Target, a HesB/YadR/YfhF family protein from Bacillaceae: MTIKIDQEAFKWFEREFDTPKPFHIRLYPQYAGFGDKNKGYSLAFSLETPAIAAEQQIIDGITFYVESNDTWFFNETDVEIKYSDTAGEIFTKYNEHH

Starting binder, a nanobody: QVKLEESGGGSVQAGGSLRLSCAASGHTYSDYVMGWFRQVPGKEREGVARIRSGSGKTWYADSVRDRFTISQDNAKNTVYLQMNSLKLEDTAIYYCTLRDALVVTAGLLNYVWGQGTQVTVSS

Computed backbone of the complex, before any changes:
Amino acid sequence: MTIKIDQEAFKWFEREFDTPKPFHIRLYPQYAGFGDKNKGYSLAFSLETPAIAAEQQIIDGITFYVESNDTWFFNETDVEIKYSDTAGEIFTKYNEHH
Amino acid sequence: QVKLEESGGGSVQAGGSLRLSCAASGHTYSDYVMGWFRQVPGKEREGVARIRSGSGKTWYADSVRDRFTISQDNAKNTVYLQMNSLKLEDTAIYYCTLRDALVVTAGLLNYVWGQGTQVTVSS
Repeated sequence: MTIKIDQEAFKWFEREFDTPKPFHIRLYPQYAGFGDKNKGYSLAFSLETPAIAAEQQIIDGITFYVESNDTWFFNETDVEIKYSDTAGEIFTKYNEHH
Repeated sequence: QVKLEESGGGSVQAGGSLRLSCAASGHTYSDYVMGWFRQVPGKEREGVARIRSGSGKTWYADSVRDRFTISQDNAKNTVYLQMNSLKLEDTAIYYCTLRDALVVTAGLLNYVWGQGTQVTVSS
């Protein structure tokens, strides 16, 4: 599995958290009763220091990571976090390896 | 349940002004984003303006920058959109929106939507 943060999505994270670098953003599944992958789960993110990271991506002073207990959400899937100019929002795109 | 109460829409001549209001109730988000999308029938919804409750940071679509101003009154859980120098292309249904500041989805599944308020700009 891979995590890709598009350039405009990265700028969104810099603006959204407004925190001096370096810092860490945890990506994790949150059950919400709706979702675009794995029934009822949505991707959430928070400003947290890693405990036991299984995957991480460091881009310009920000670490995007997944904890080992959360890798099931990303199994056999690449995740892109992208930005929509029309909506002015970030969104996820999942690319399965099959 | 979460409710969004919208007001302030209507008709105005080009160059005029309108002020939209949206009050949120029934949510428990400690940090949230409120704002507006708009939609012309047959076209995709587009973002207009948003404000994050905790930081007060704003975002504006390029098409409205410097003409529209979003503000908040956190004591009343209310946001306002001041719309100045209105143009014909600003005619649309304006939807108030609310989301948890930290959740992202494909599409806009994480948003709560108001009923929509018609704004009509005439020459």

The site spanned the target's helix around E16, the loop at D18, a strand running through L43 and F45, and the stretch from T86 to T92. The nanobody's CDR3 paired backbone to backbone with that strand, its CDR2 formed salt bridges with target E16, D18 and E89, and its framework lay against target T86 and A87. Numbering is sequential along each chain, with no antibody scheme applied.

All structures and binding effects here came from computation, and none was measured. Each variant was built on the best design so far and compared with it, and mutations were carried forward only where stated.

## Variant 1: K57L and W59L

K57L and W59L, both in CDR2, were predicted to impair binding. Leucine at 57 still touched target D18 but could not form lysine's salt bridge. Binder position 59 left target G88 for R15, and framework contacts with target T86 and A87 disappeared. Either the lost charge or the lost ring could have been responsible.

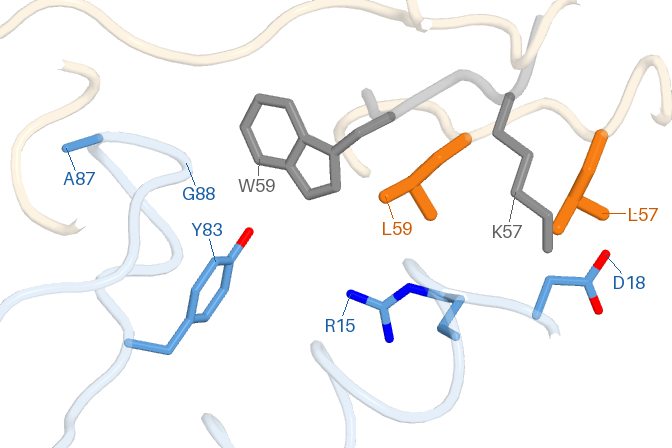
K57L and W59L near target R15, D18 and G88, with old side chains gray, new ones orange and target residues blue. Each close-up shows one of several predicted models, with close polar atoms joined by dashes; the discussion ignores those that don't recur across predictions.

## Variant 2: V104S and N110I

With V104S and N110I in CDR3, predicted affinity was lower. Binder V104 had paired with the backbone of target L43 and nestled against L43, I90 and F91, whereas the small, polar serine only grazed this hydrophobic patch. Position 110 hardly reached target F34 before or after, making the serine the likelier cause.

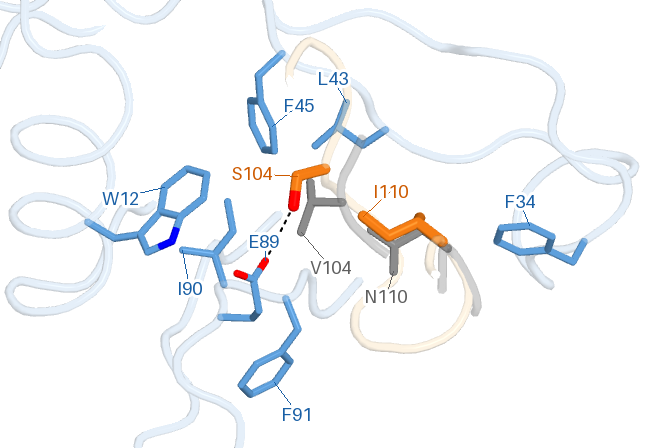
V104S and N110I with target F34, L43, I90 and F91.

## Variant 3: R50E

R50E in CDR2 was predicted to be severely damaging. The arginine had formed a salt bridge with target E89 and hydrogen bonds to the backbone of A87 and G88. Glutamate cannot donate those bonds and would probably repel E89, though the variant could not be placed reliably on the target.

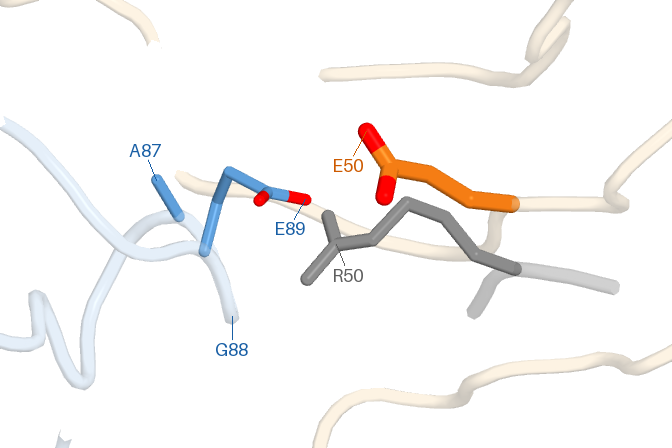
R50E with target A87, G88 and E89.

## Variant 4: V103G and Y111W

The CDR3 pair V103G and Y111W scored below the best design so far. Tryptophan stayed against target E89 but lacked the hydrogen bond tyrosine had made to it. Binder V103 had touched the target only lightly, yet glycine may have loosened the strand-like loop, and neighboring V104 lost its packing against target I90.

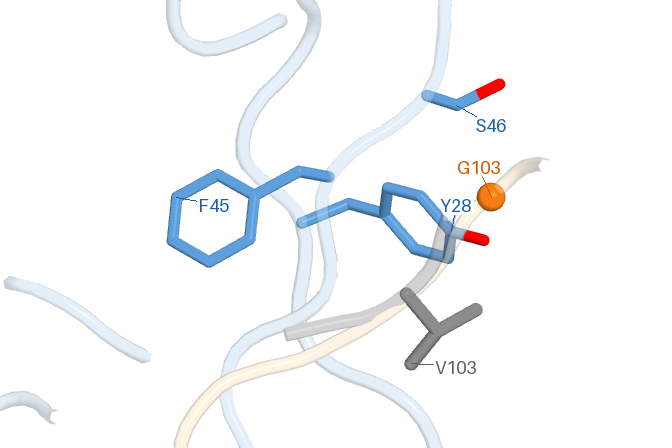
V103G near target Y28, F45 and S46, with the old binder superimposed on the new pose.

## Variant 5: R52M and L109R

R52M in CDR2 and L109R in CDR3 were together predicted to be harmful. Methionine rested against target E16 and D18 without the arginine's salt bridge and hydrogen bond to E16. Binder position 109 traded hydrophobic contact with target F34 for packing on A32 and a hydrogen bond to S42, and the new contacts apparently did not cover the losses.

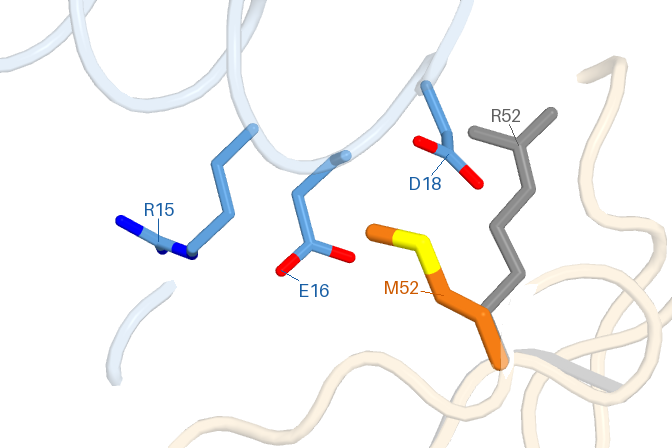
R52M near target R15, E16 and D18, with the old binder superimposed on the new pose.

## Variant 6: T105V

T105V in CDR3 was predicted to improve binding and was carried forward. Threonine had brushed several target residues, while valine, with a methyl in place of the hydroxyl, settled against Q30 and A44.

The loop also slid two residues along the target strand, so binder L102 paired with L47 and V104 with F45. Binder R99 left target E89 for E16. Valine probably suited this arrangement, but the shift alone was no guarantee, since the L47 pairing had also appeared in variants 1 and 5.

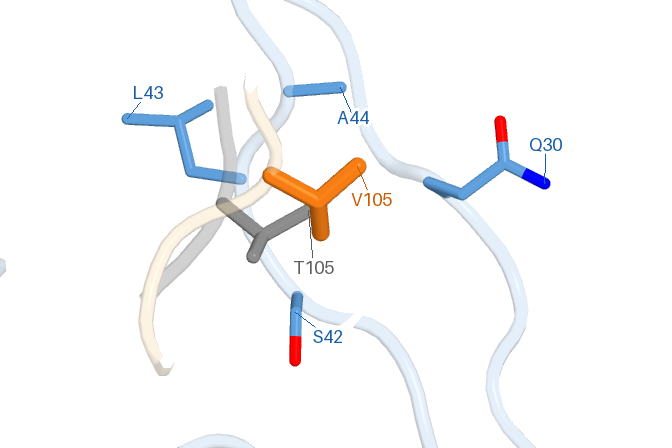
T105V near target Q30 and A44, with the old binder superimposed on the new pose.

## Variant 7: V103I

V103I in CDR3 was predicted to be tolerated, with no real gain. Both side chains only skimmed target Y28, F45 and S46, so the extra carbon seemed to find nothing to fill.

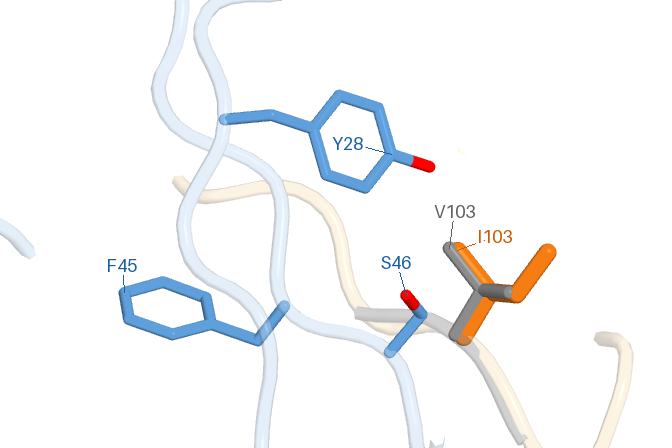
V103I with target Y28, F45 and S46.

## Variant 8: A101L

Predicted affinity was lower with A101L in CDR3. Alanine had just reached target F17, and leucine made only glancing contact with E16. Binder L102 lost its pairing with target L47, R52 lost its bond to the F17 backbone, and R99 returned to E89. The added bulk may have unsettled the loop's new position.

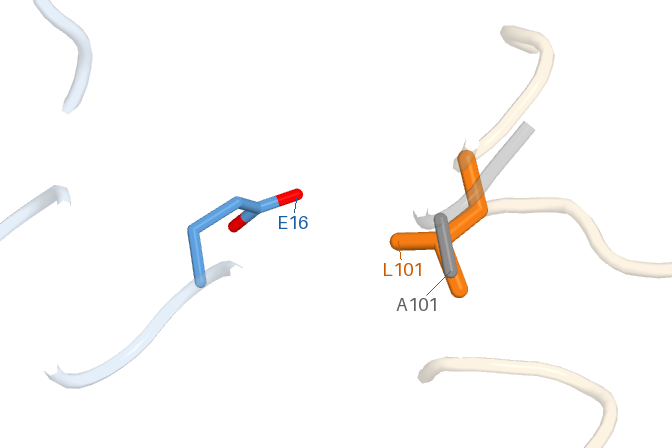
A101L beside target E16.

## Variant 9: V103F and V104Y

V103F and V104Y in CDR3 scored above the best design so far, and both were carried forward. Phenylalanine packed against target S46. Binder V104 had sat among target W12, F17 and I90, while tyrosine contacted W12, F45, E89 and I90, kept the F45 backbone pairing and added a hydrogen bond to the I90 backbone.

A large ring with a polar tip plausibly suited this mostly hydrophobic pocket, although the two mutations were not separated. The gain came despite binder K57 losing its salt bridge to target D18.

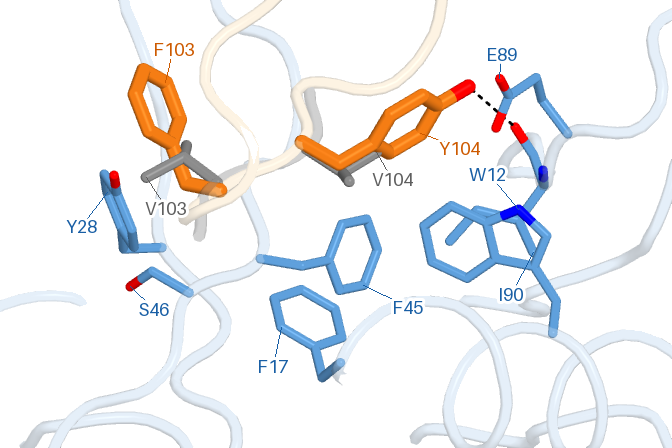
V103F and V104Y with target W12, F45, S46, E89 and I90.

## Variant 10: G54S and F103V

G54S in CDR2 and the reversion F103V in CDR3 were predicted to be advantageous, and both were kept. Binder position 54 had no stable target contact either way, and valine gave up the packing on target S46. However, binder R50 gained a salt bridge to target E16, K57 regained its bridge to D18, and R52 again bonded to the F17 backbone.

The benefit may therefore have been indirect, through the seating of CDR2. It also suggested that tyrosine had been the useful half of variant 9.

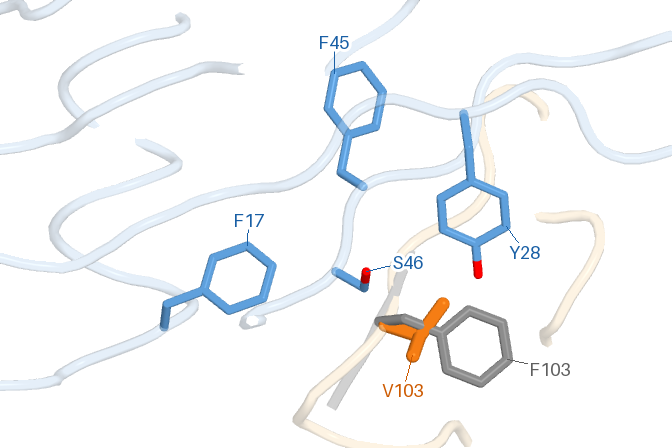
F103V with target F17, Y28, F45 and S46.

## Variant 11: L102F and L109Y

The CDR3 mutations L102F and L109Y left predicted affinity about the same. Phenylalanine kept the backbone pairing with target L47 and added side-chain packing there, while tyrosine turned slight contact into packing against target A32, F34 and S42. The contacts did not explain why this brought no gain.

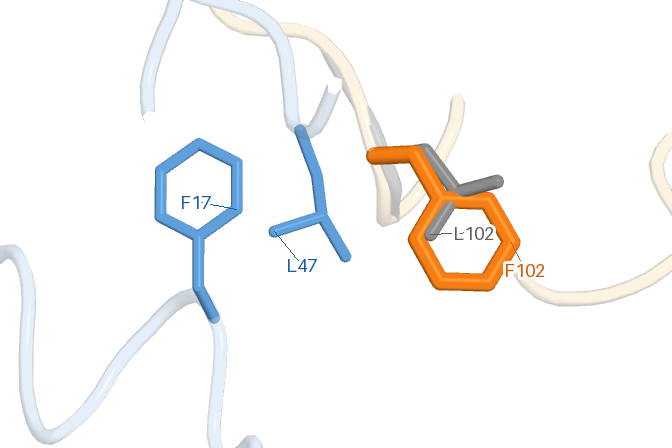
L102F with target F17 and L47.

## Variant 12: R50Y

R50Y in CDR2 scored far below the best design so far. Despite lying near the positive target R15, the arginine had bridged both E16 and E89 and bonded to the G88 backbone. Tyrosine contacted only E16, through packing and a hydrogen bond. As with R50E, the result pointed to a need for positive charge here.

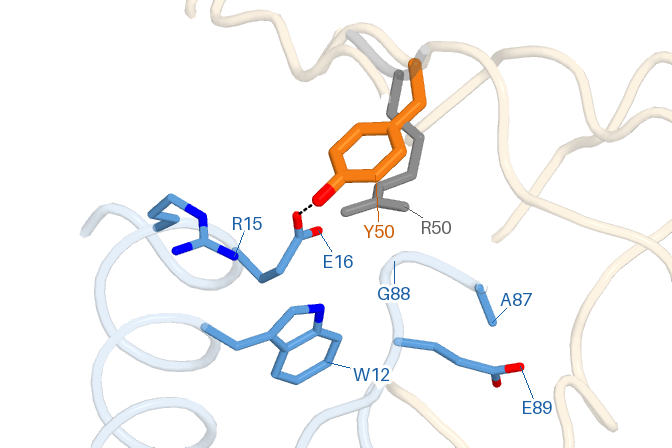
R50Y with target R15, E16, G88 and E89.

## Variant 13: W59I and R99G

Combining W59I in CDR2 with R99G in CDR3 was predicted to be very harmful. Isoleucine could not reproduce the broad ring's packing against target R15 and G88, and glycine removed a salt bridge to E16. As in variant 1, which also replaced W59, framework contacts with target T86 and A87 vanished, hinting that tryptophan helped seat that side.

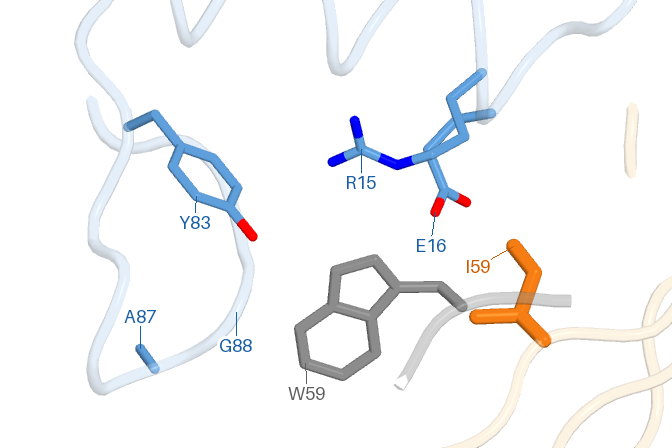
W59I with target R15, E16 and G88.

## Variant 14: S55Y and Y104K

Predicted affinity was much lower with S55Y in CDR2 and Y104K in CDR3. Binder position 55 lost its hydrogen bond to target D18. Lysine at 104 kept the F45 backbone pairing and gained a salt bridge to target E89, but gave up both the packing and the hydrogen bond at I90. A flexible, charged chain was probably a poor substitute for the ring, though S55Y may have contributed.

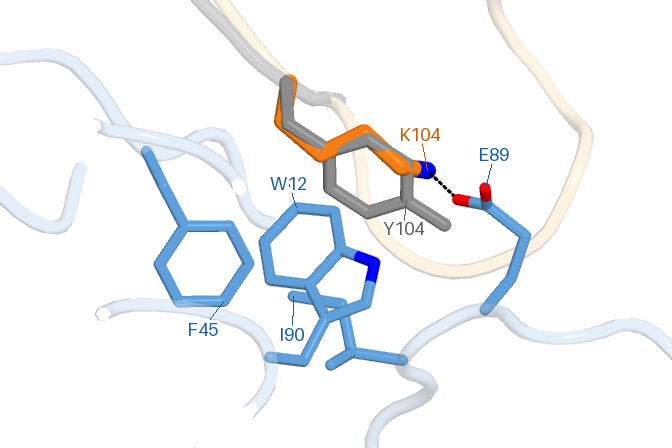
Y104K with target W12, F45, E89 and I90.

## Variant 15: R99M and A106P

R99M and A106P in CDR3 were predicted to impair binding severely. No dependable structure of the complex emerged, so any explanation rested on the old contacts. Methionine could not replace the salt bridge to target E16, and proline, lacking a backbone NH, might have broken binder A106's pairing with target L43.

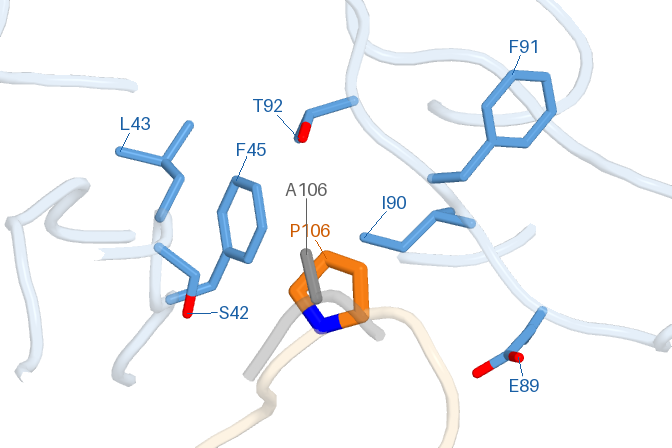
A106P with target S42, L43, F45 and I90.

## Variant 16: R50F and A106L

R50F in CDR2 with A106L in CDR3 scored well below the best design so far. Leucine kept the pairing with target L43 and added packing against L43, F45 and I90. Phenylalanine, though, had no lasting target contact, leaving none of the arginine's bonds. Given the other R50 replacements, that loss probably dominated, and the value of A106L remained unknown.

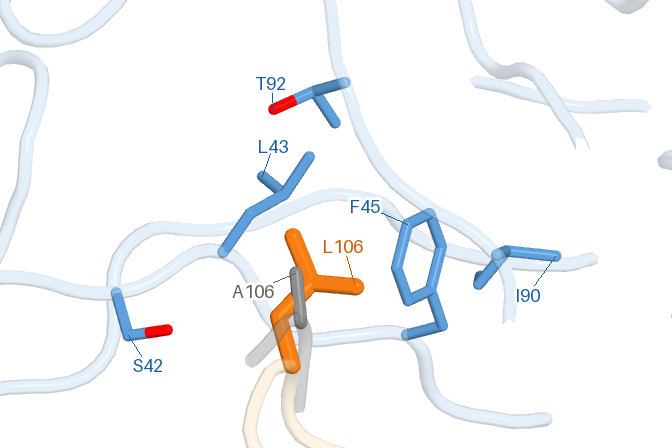
A106L with target S42, L43, F45 and I90.

## Variant 17: L102R and V105T

L102R and V105T in CDR3 were predicted to be harmless but no better. Arginine retained the pairing with target L47, which needs only backbone atoms. Threonine packed against target A44 as valine had and added a hydrogen bond to Q30. Valine's earlier advantage may thus have depended on context, mattering less once Y104 helped hold the loop.

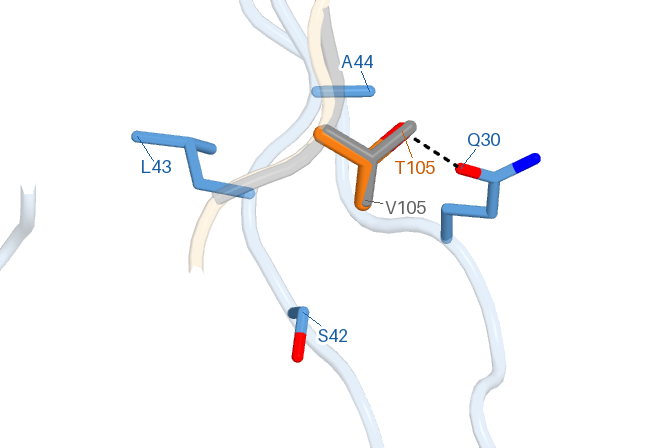
V105T with target Q30 and A44.

## Variant 18: Y104R and L109I

Y104R and L109I in CDR3 were predicted to be strongly damaging. Arginine formed salt bridges with target E16 and E89 but lost contact with I90, while binder R50 lost its own bridge to E16. Isoleucine added packing against target A32 and F34. The parallel with Y104K suggested that a positive residue at 104 competed with R50 while filling the pocket poorly.

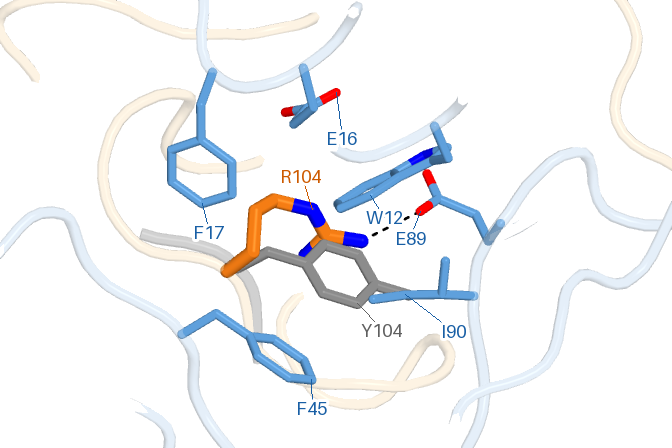
Y104R with target W12, E16, F17, E89 and I90.

## Variant 19: L108Q and Y111A

With L108Q and Y111A in CDR3, the variant scored below the best design so far. Glutamine preserved leucine's packing against target E89 and added a hydrogen bond, but alanine lost tyrosine's bond to that same residue. Together with variant 4, this hinted that binder Y111 mattered, although it was never mutated alone.

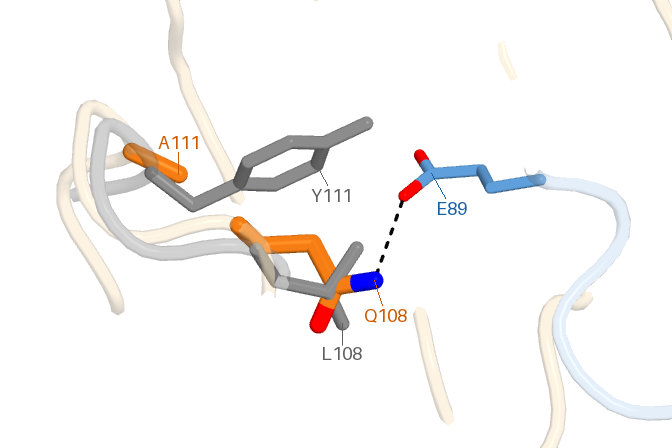
L108Q and Y111A beside target E89.

## The resulting design

Variant 10 was the best overall, carrying G54S, V104Y and T105V. It scored far above the start, with a confidently modelled interface.

Final binder: QVKLEESGGGSVQAGGSLRLSCAASGHTYSDYVMGWFRQVPGKEREGVARIRSSSGKTWYADSVRDRFTISQDNAKNTVYLQMNSLKLEDTAIYYCTLRDALVYVAGLLNYVWGQGTQVTVSS

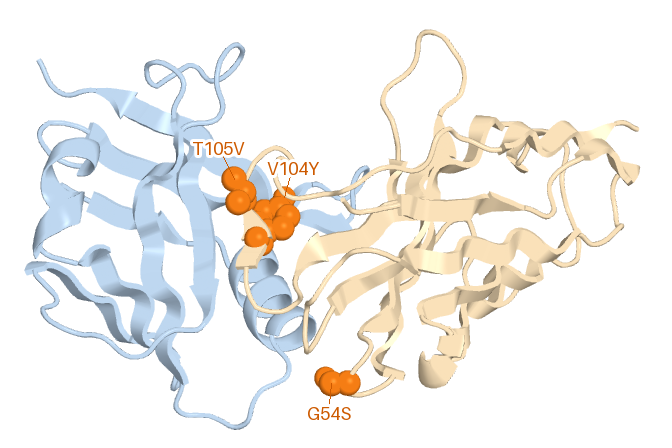
The final complex, with the target pale blue, the binder pale orange and side chains that differ from the start as orange spheres.

The predictions favored a CDR3 that paired along the target strand, with binder 102, 104 and 106 opposite L47, F45 and L43. Tyrosine at 104 best suited the pocket by target W12 and I90, with a small, branched residue at 105 against A44. Positions 102, 103 and 109 accepted some variety, but extra packing there brought no clear benefit.

On the polar side, the clearest preference was for binder R50 between target E16 and E89. Paired mutations gave weaker support to binder R52, S55 and K57 around target E16 to D18, R99 at E16, W59 against R15 and G88, and the Y111 hydroxyl at E89. The predictions argued against replacing R50 or adding bulk at 101 and, less directly, against serine or a positive charge at 104, glycine at 103 and proline at 106.